The surface this binder covered on its target, a minor tail protein, was a stretch of beta strands and their adjoining loops, with hydrophobic side chains lying among small polar and charged ones. The binder, an 87-residue minibinder, met it mainly with strands of its own. All structures and outcomes here were predicted by computer, and none was measured.

Target sequence: MGASLYPPPTQGVETTSSGFTIADSTQFSLSSFSARRFNGVVSFQVFLSVLKTISAGSTAPYNLPDVTVGTLPAGWRPSMTQTAIFSTGYADGEADVRSDGTIVLRTTNTYSLRNATDGSGGVADNIILSCTFVQ

Starting binder: HLREFLRRNGSAAVDPARGRYLLLVRRVADAFSDEAEREARRVARRAGRYFLEGELGLSMDRFTMRVSRIISRDNRPAYIVRFELRR

Structure prediction before any mutation:
Amino acid sequence: MGASLYPPPTQGVETTSSGFTIADSTQFSLSSFSARRFNGVVSFQVFLSVLKTISAGSTAPYNLPDVTVGTLPAGWRPSMTQTAIFSTGYADGEADVRSDGTIVLRTTNTYSLRNATDGSGGVADNIILSCTFVQ
Amino acid sequence: HLREFLRRNGSAAVDPARGRYLLLVRRVADAFSDEAEREARRVARRAGRYFLEGELGLSMDRFTMRVSRIISRDNRPAYIVRFELRR
């Protein structure tokens, strides 16, 4: 059911790749954004680069500080806060997608989000952040 | 149906280009004992298998599965089931 609907239907499926706004361009760079909507179900992905290291907490449960990454375009937002998942392939965690469209990273599996040179063009972790929700 | 699945199992990340699929499973149980932790991981793996095979139509044979535990902002355990294409 789900696999046959993602990403194949073209009729009645709305898409966008624009309108995502980065909250702090010194902290994150937007690599790409895309969203699809069918019958009130939205699925989006945003790919980000981490420009400055964000350390996981030093005491249990080792979560991130609240970090806002950006805002979904109007019309592509949930009616109530949803939990999204993100990963760098190394750090995995959850984020909130709020009804005003803002996305806040909350947790990790104890690993930091890394940039080796903190904005000097070094190796940056790349984040996939994705959520599927009913509007 | 996808809406019902999402209500039961939380959020998912689908990245076919990288062969990576993740499912966040929340509110499985309060896993603060060894027995509760084992049960929670069993439930997470079952949800992950259904997600990959049932919803996405992909074969478990082609993927590694890893379950990571996090503590959500509501102070309850949550589990990320990560599937990566074998390569």

## Trial 1: R3V+R18Q+I70R

R3V+R18Q+I70R scored below the starting design. Binder Arg3 had hydrogen-bonded to the backbone of target Asn39, Arg18 had rested on target Phe47, and Ile70 had packed against target Glu94, Thr108 and Asn109. With all three changed, no reliable pose emerged, and the blame could not be divided.

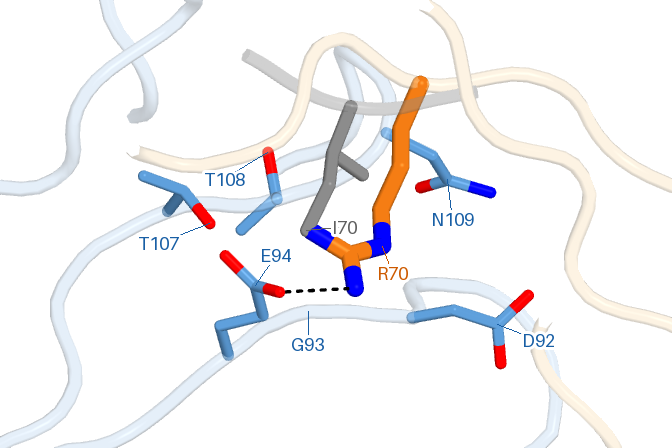
I70R near target Glu94, Thr108 and Asn109, with the old side chain gray, the new one orange and target residues blue. In every panel, a dashed line is a polar contact in that particular model; some don't hold up in repeat predictions, and the text doesn't count them.

## Trial 2: G54I+S68K+R82T

G54I+S68K+R82T came out about level with the start. Binder Arg82 had formed a salt bridge with target Asp92 and a hydrogen bond to the Gly89 backbone, whereas Thr82 only grazed Asp92. Lys68, replacing a serine that lay against target Asn109, took up the Asp92 bridge and bonded to the Tyr90 backbone. One positive charge may have substituted for another. Position 54, in the helix, made no lasting contact.

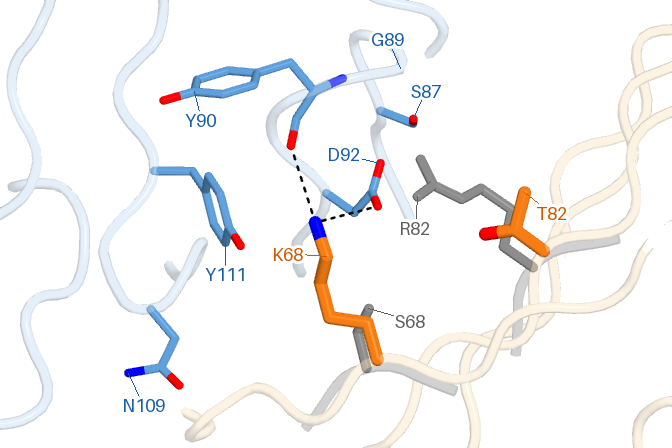
S68K and R82T beside target Gly89, Tyr90, Asp92 and Asn109.

## Trial 3: R3E

R3E made no real difference. The glutamate in this binder loop still lay against target Val41 but lost the hydrogen bond to the Asn39 backbone. Neither that bond nor the positive charge seemed important in this pose.

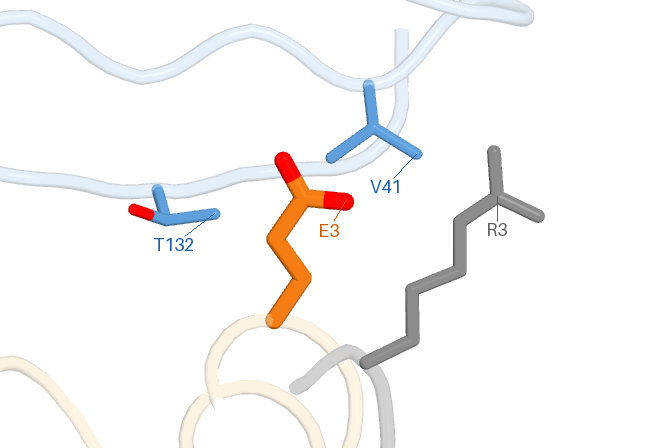
R3E near target Val41 and Thr132, with the old binder laid onto the new pose.

## Trial 4: D15Y

D15Y also tied with the start. On the binder's first strand, Asp15 had touched target Ile128, and the larger tyrosine reached Gln45 and Ser130 as well. However, binder Val14 lost its backbone hydrogen bond to Gln45, and Leu22 left target Ile85. Gains and losses may have cancelled.

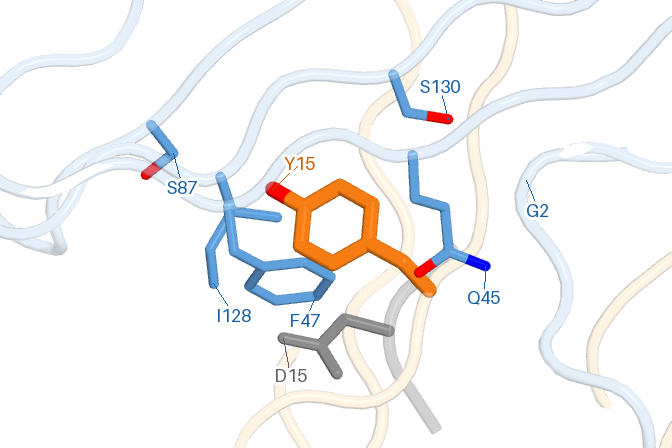
D15Y beside target Gln45, Ile128 and Ser130.

## Trial 5: R69M+I70L

R69M+I70L scored below the starting design, and its placement was uncertain. On the binder's third strand, Arg69 had only brushed target Asn109, while Ile70 had been well packed. Leucine is equally hydrophobic but branches differently and favors strands less. That could have mattered, though the methionine might also have been responsible.

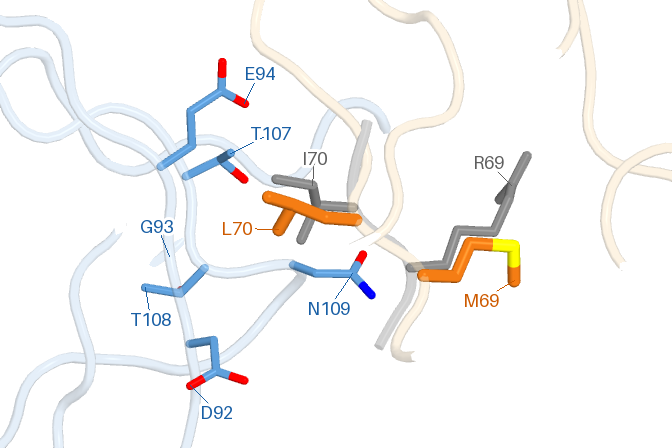
R69M and I70L near target Glu94, Thr108 and Asn109.

## Trial 6: I70H

I70H left the standing essentially unchanged. Histidine kept the contact with target Thr108 and traded Glu94 and Asn109 for Gly93. The binder shifted, its Ser11 exchanging a hydrogen bond to the target's Thr83 backbone for bonds to those of Ile85 and Ser130. Isoleucine was evidently not the only workable side chain here.

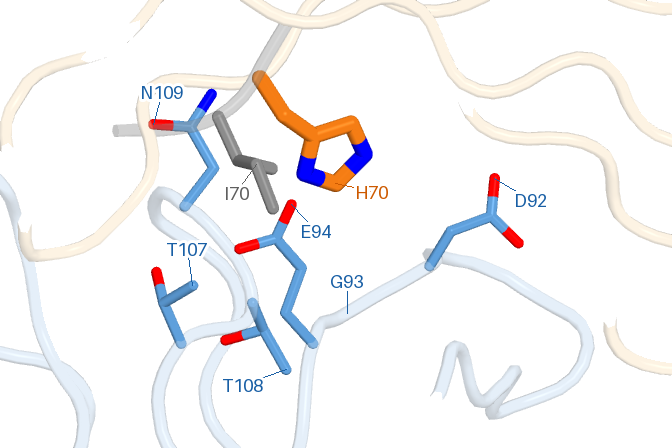
I70H beside target Gly93, Glu94, Thr108 and Asn109.

## Trial 7: L2V

With L2V, the design again scored about the same. Neither side chain at this loop position engaged the target consistently. Binder Arg26 lost its hydrogen bond to target Thr83, as it had in trials 2 and 4, with no apparent cost.

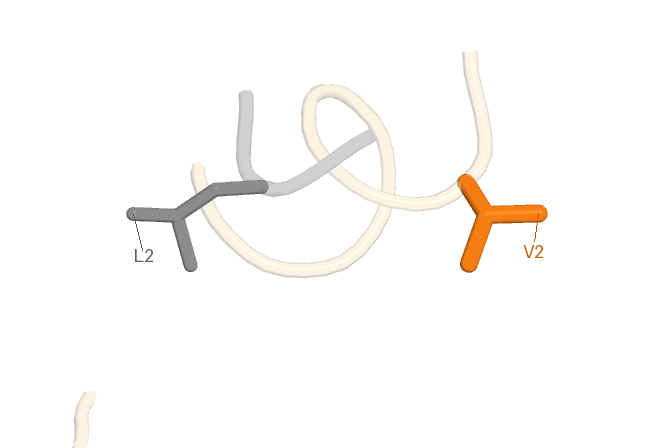
L2V, with the old binder laid onto the new pose and no target residue close enough to draw.

## Trial 8: E55V+I70T+R73Q

E55V+I70T+R73Q fell below the start and gave no dependable pose. Binder Arg73 had formed a salt bridge with target Asp66, despite lying close to the like-charged Arg106, and neutral glutamine cannot make that bridge. Threonine offered less hydrophobic surface than Ile70, while helix residue Glu55 had had no regular target partner. Any of the three could have contributed.

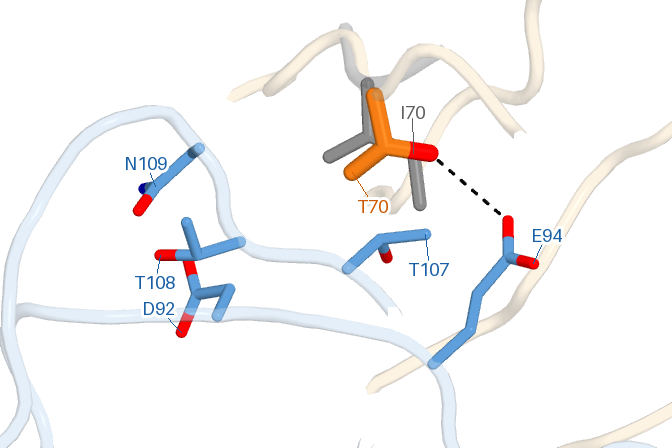
I70T near target Glu94, Thr108 and Asn109.

## Trial 9: L56E+G57A+S72A

L56E+G57A+S72A scored below the start too, without a trustworthy pose. Alanine removed the hydroxyl through which binder Ser72 had bonded to target Glu94. Leu56 and Gly57 had not been steady contacts, but charging a helix leucine or replacing a flexible loop glycine could have disturbed the binder's own fold.

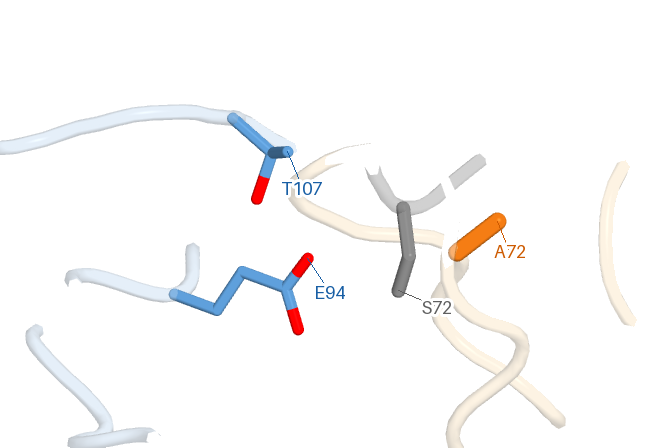
S72A near target Glu94 and Thr107, with the variant laid onto the earlier design's pose.

## Trial 10: R27Y

R27Y scored far above the start and became the best design so far. Neither arginine nor tyrosine at this second-strand position held a contact with the target. The pose shifted: binder Arg7 settled against target Thr132, and Ser11 moved from the Thr83 backbone to those of Ile85 and Ser130. Because I70H had produced the same Ser11 switch without a gain, the contacts did not fully explain this result. Tyrosine suits beta strands and may have steadied the binder's sheet.

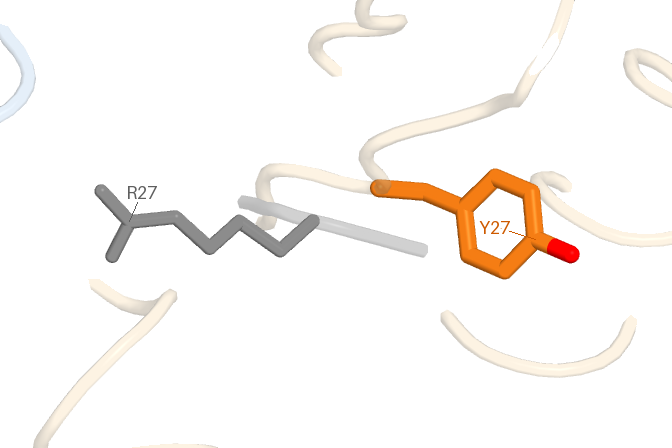
R27Y, with the old binder laid onto the new pose and no target residue close enough to draw.

## Trial 11: G10A+A31S+V43A

G10A+A31S+V43A roughly matched the R27Y design and was not kept. Binder Gly10 had skimmed target Leu5 and Ile85, whereas alanine skimmed only Leu5, and neighboring Ser11 lost its hold on Ile85. Binder positions 31 and 43 had no sustained contact before or after.

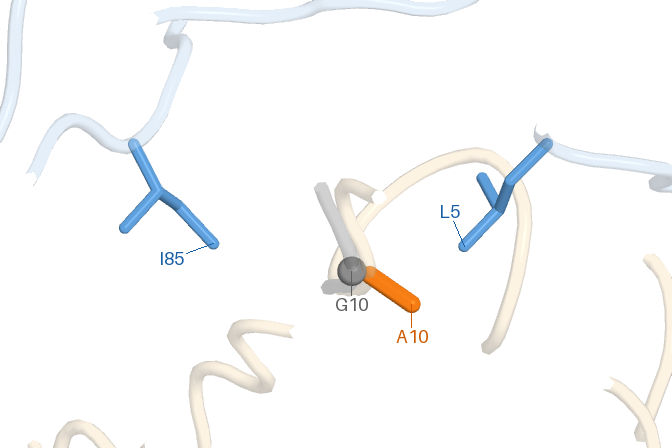
G10A near target Leu5 and Ile85.

## Trial 12: R26A

R26A dropped far below the best design so far. In the R27Y design, binder Arg26 had packed on target Ile85 and formed a salt bridge with Glu94. Arginine suits such a spot, since its long hydrocarbon stem can cover a hydrophobic neighbor while its tip reaches an acid. Alanine supplied neither, which probably explains why no convincing pose remained.

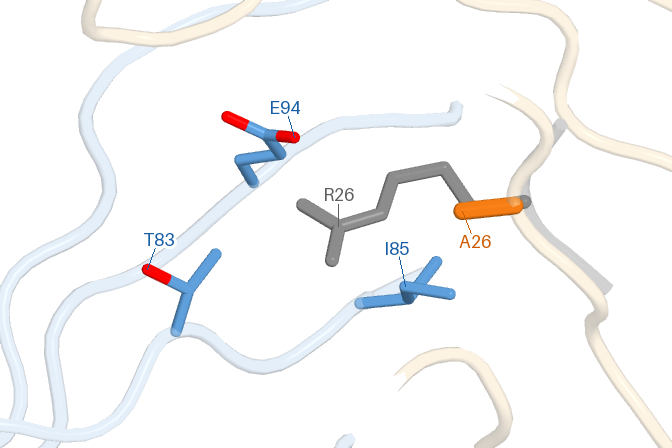
R26A beside target Thr83, Ile85 and Glu94.

## Trial 13: L2A+G10A

L2A+G10A scored above the R27Y design, and both mutations were carried forward. Binder position 2 still lacked a steady contact, and Ala10 brushed target Leu5 and Ile85 as glycine had. Binder Ile70 gained packing on target Thr108, which hardly accounted for the improvement. G10A had brought no gain alongside other mutations in trial 11, but neither change was tested alone.

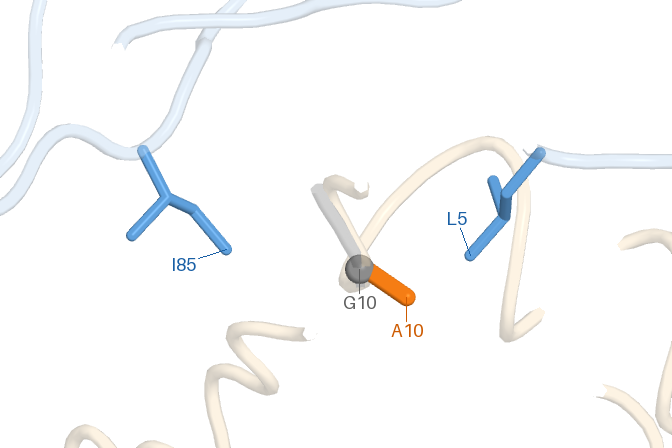
G10A near target Leu5 and Ile85.

## Trial 14: N9S+Y50R+R82L

N9S+Y50R+R82L scored above the best design so far and replaced it. On the binder's fourth strand, Leu82 packed on target Ser87, to which arginine had hydrogen-bonded. Ser9, like the asparagine before it, only grazed target Ile85, and helix position 50 made no stable contact.

The pose shifted again. Binder Arg7 left target Thr132 and Val134, while Ala2 formed a backbone-to-backbone hydrogen bond with target Thr81, and Arg3 packed on Thr81 and formed a salt bridge with Asp96. This anchoring of the N-terminus may have produced the gain, though no single mutation could be credited.

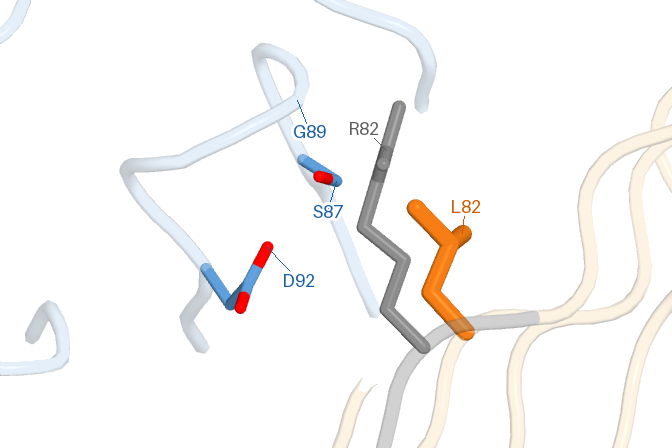
R82L beside target Ser87, Gly89 and Asp92.

## Trial 15: A12N+R20E

A12N+R20E landed far below the trial 14 design, with no credible pose. Binder Ala12 had made a backbone hydrogen bond to target Ser130, and Arg20 had lain against target Phe47. Asparagine may have crowded the close approach at Ser130, and glutamate is shorter than arginine and a poorer partner for an aromatic face. Their effects were not separated.

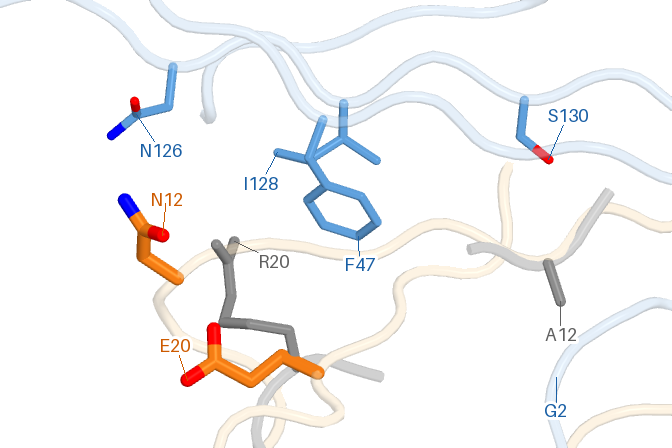
A12N and R20E near target Phe47, Ile128 and Ser130, with the variant laid onto the earlier design's pose.

## Trial 16: L24A+E55L

L24A+E55L scored far below the best design so far. Binder Leu24 had covered target Ile85 and Phe86, but alanine reached only Ile85. Leu55 lost the faint contact that glutamate had made with target Pro7. The binder shifted, gaining some packing around target Asp92 and Gly93 but losing its N-terminal contacts with Thr81 and Asp96. Reduced hydrophobic bulk at position 24 is a plausible cause, although E55L was not ruled out.

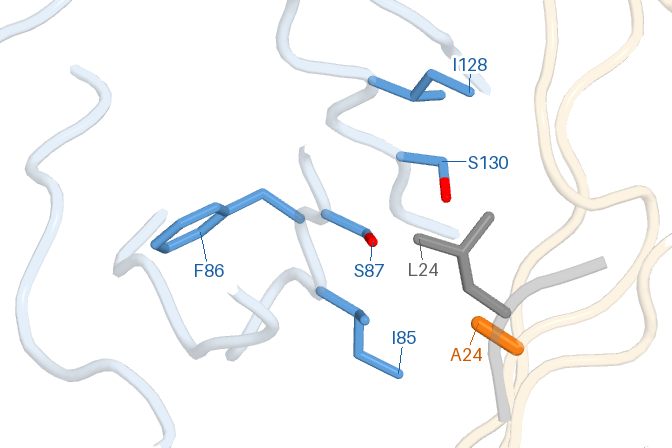
L24A beside target Ile85, Phe86 and Ser87.

## The resulting design

The overall best came from trial 14 and carried L2A+N9S+G10A+R27Y+Y50R+R82L. It scored far above the start, and its interface was predicted with confidence.

Final binder: HAREFLRRSASAAVDPARGRYLLLVRYVADAFSDEAEREARRVARRAGRRFLEGELGLSMDRFTMRVSRIISRDNRPAYIVLFELRR

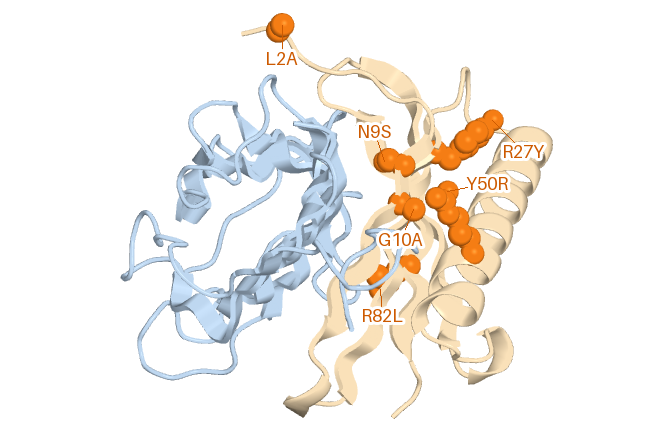
The whole final complex, with the target pale blue, the binder pale orange and side chains that differ from the start as orange spheres.

## What this target wants

The predictions favored hydrophobic cover for the middle of the site: binder Leu24 and Ile80 on target Ile85, and Leu22 on target Phe47 and Ile128, with binder Arg20 also lying on Phe47. They favored positive side chains facing the surrounding acids. The best supported was binder Arg26 with target Glu94, joined by binder Arg3 with Asp96, Arg66 with Asp92, and Arg73 with the target's Asp66.

Hydrogen bonds completed the modelled interface. Binder Ala2 and Glu4 paired their backbones with target Thr81, while the backbones of Ala12 and Val14 bonded to target Ser130 and Gln45. Small hydroxyl side chains suited binder positions 11, 68 and 72, facing target Ser130, Asp92 and Glu94 respectively. Tyrosine was favored at binder position 27 despite making no steady contact, and position 70 accepted isoleucine or histidine.

The clearest thing to avoid was truncating binder Arg26. On weaker evidence from combined mutations, the predictions also argued against shrinking Leu24, enlarging Ala12, making position 20 acidic, removing the polar partners at 72 and 73, or placing arginine, leucine or threonine at 70.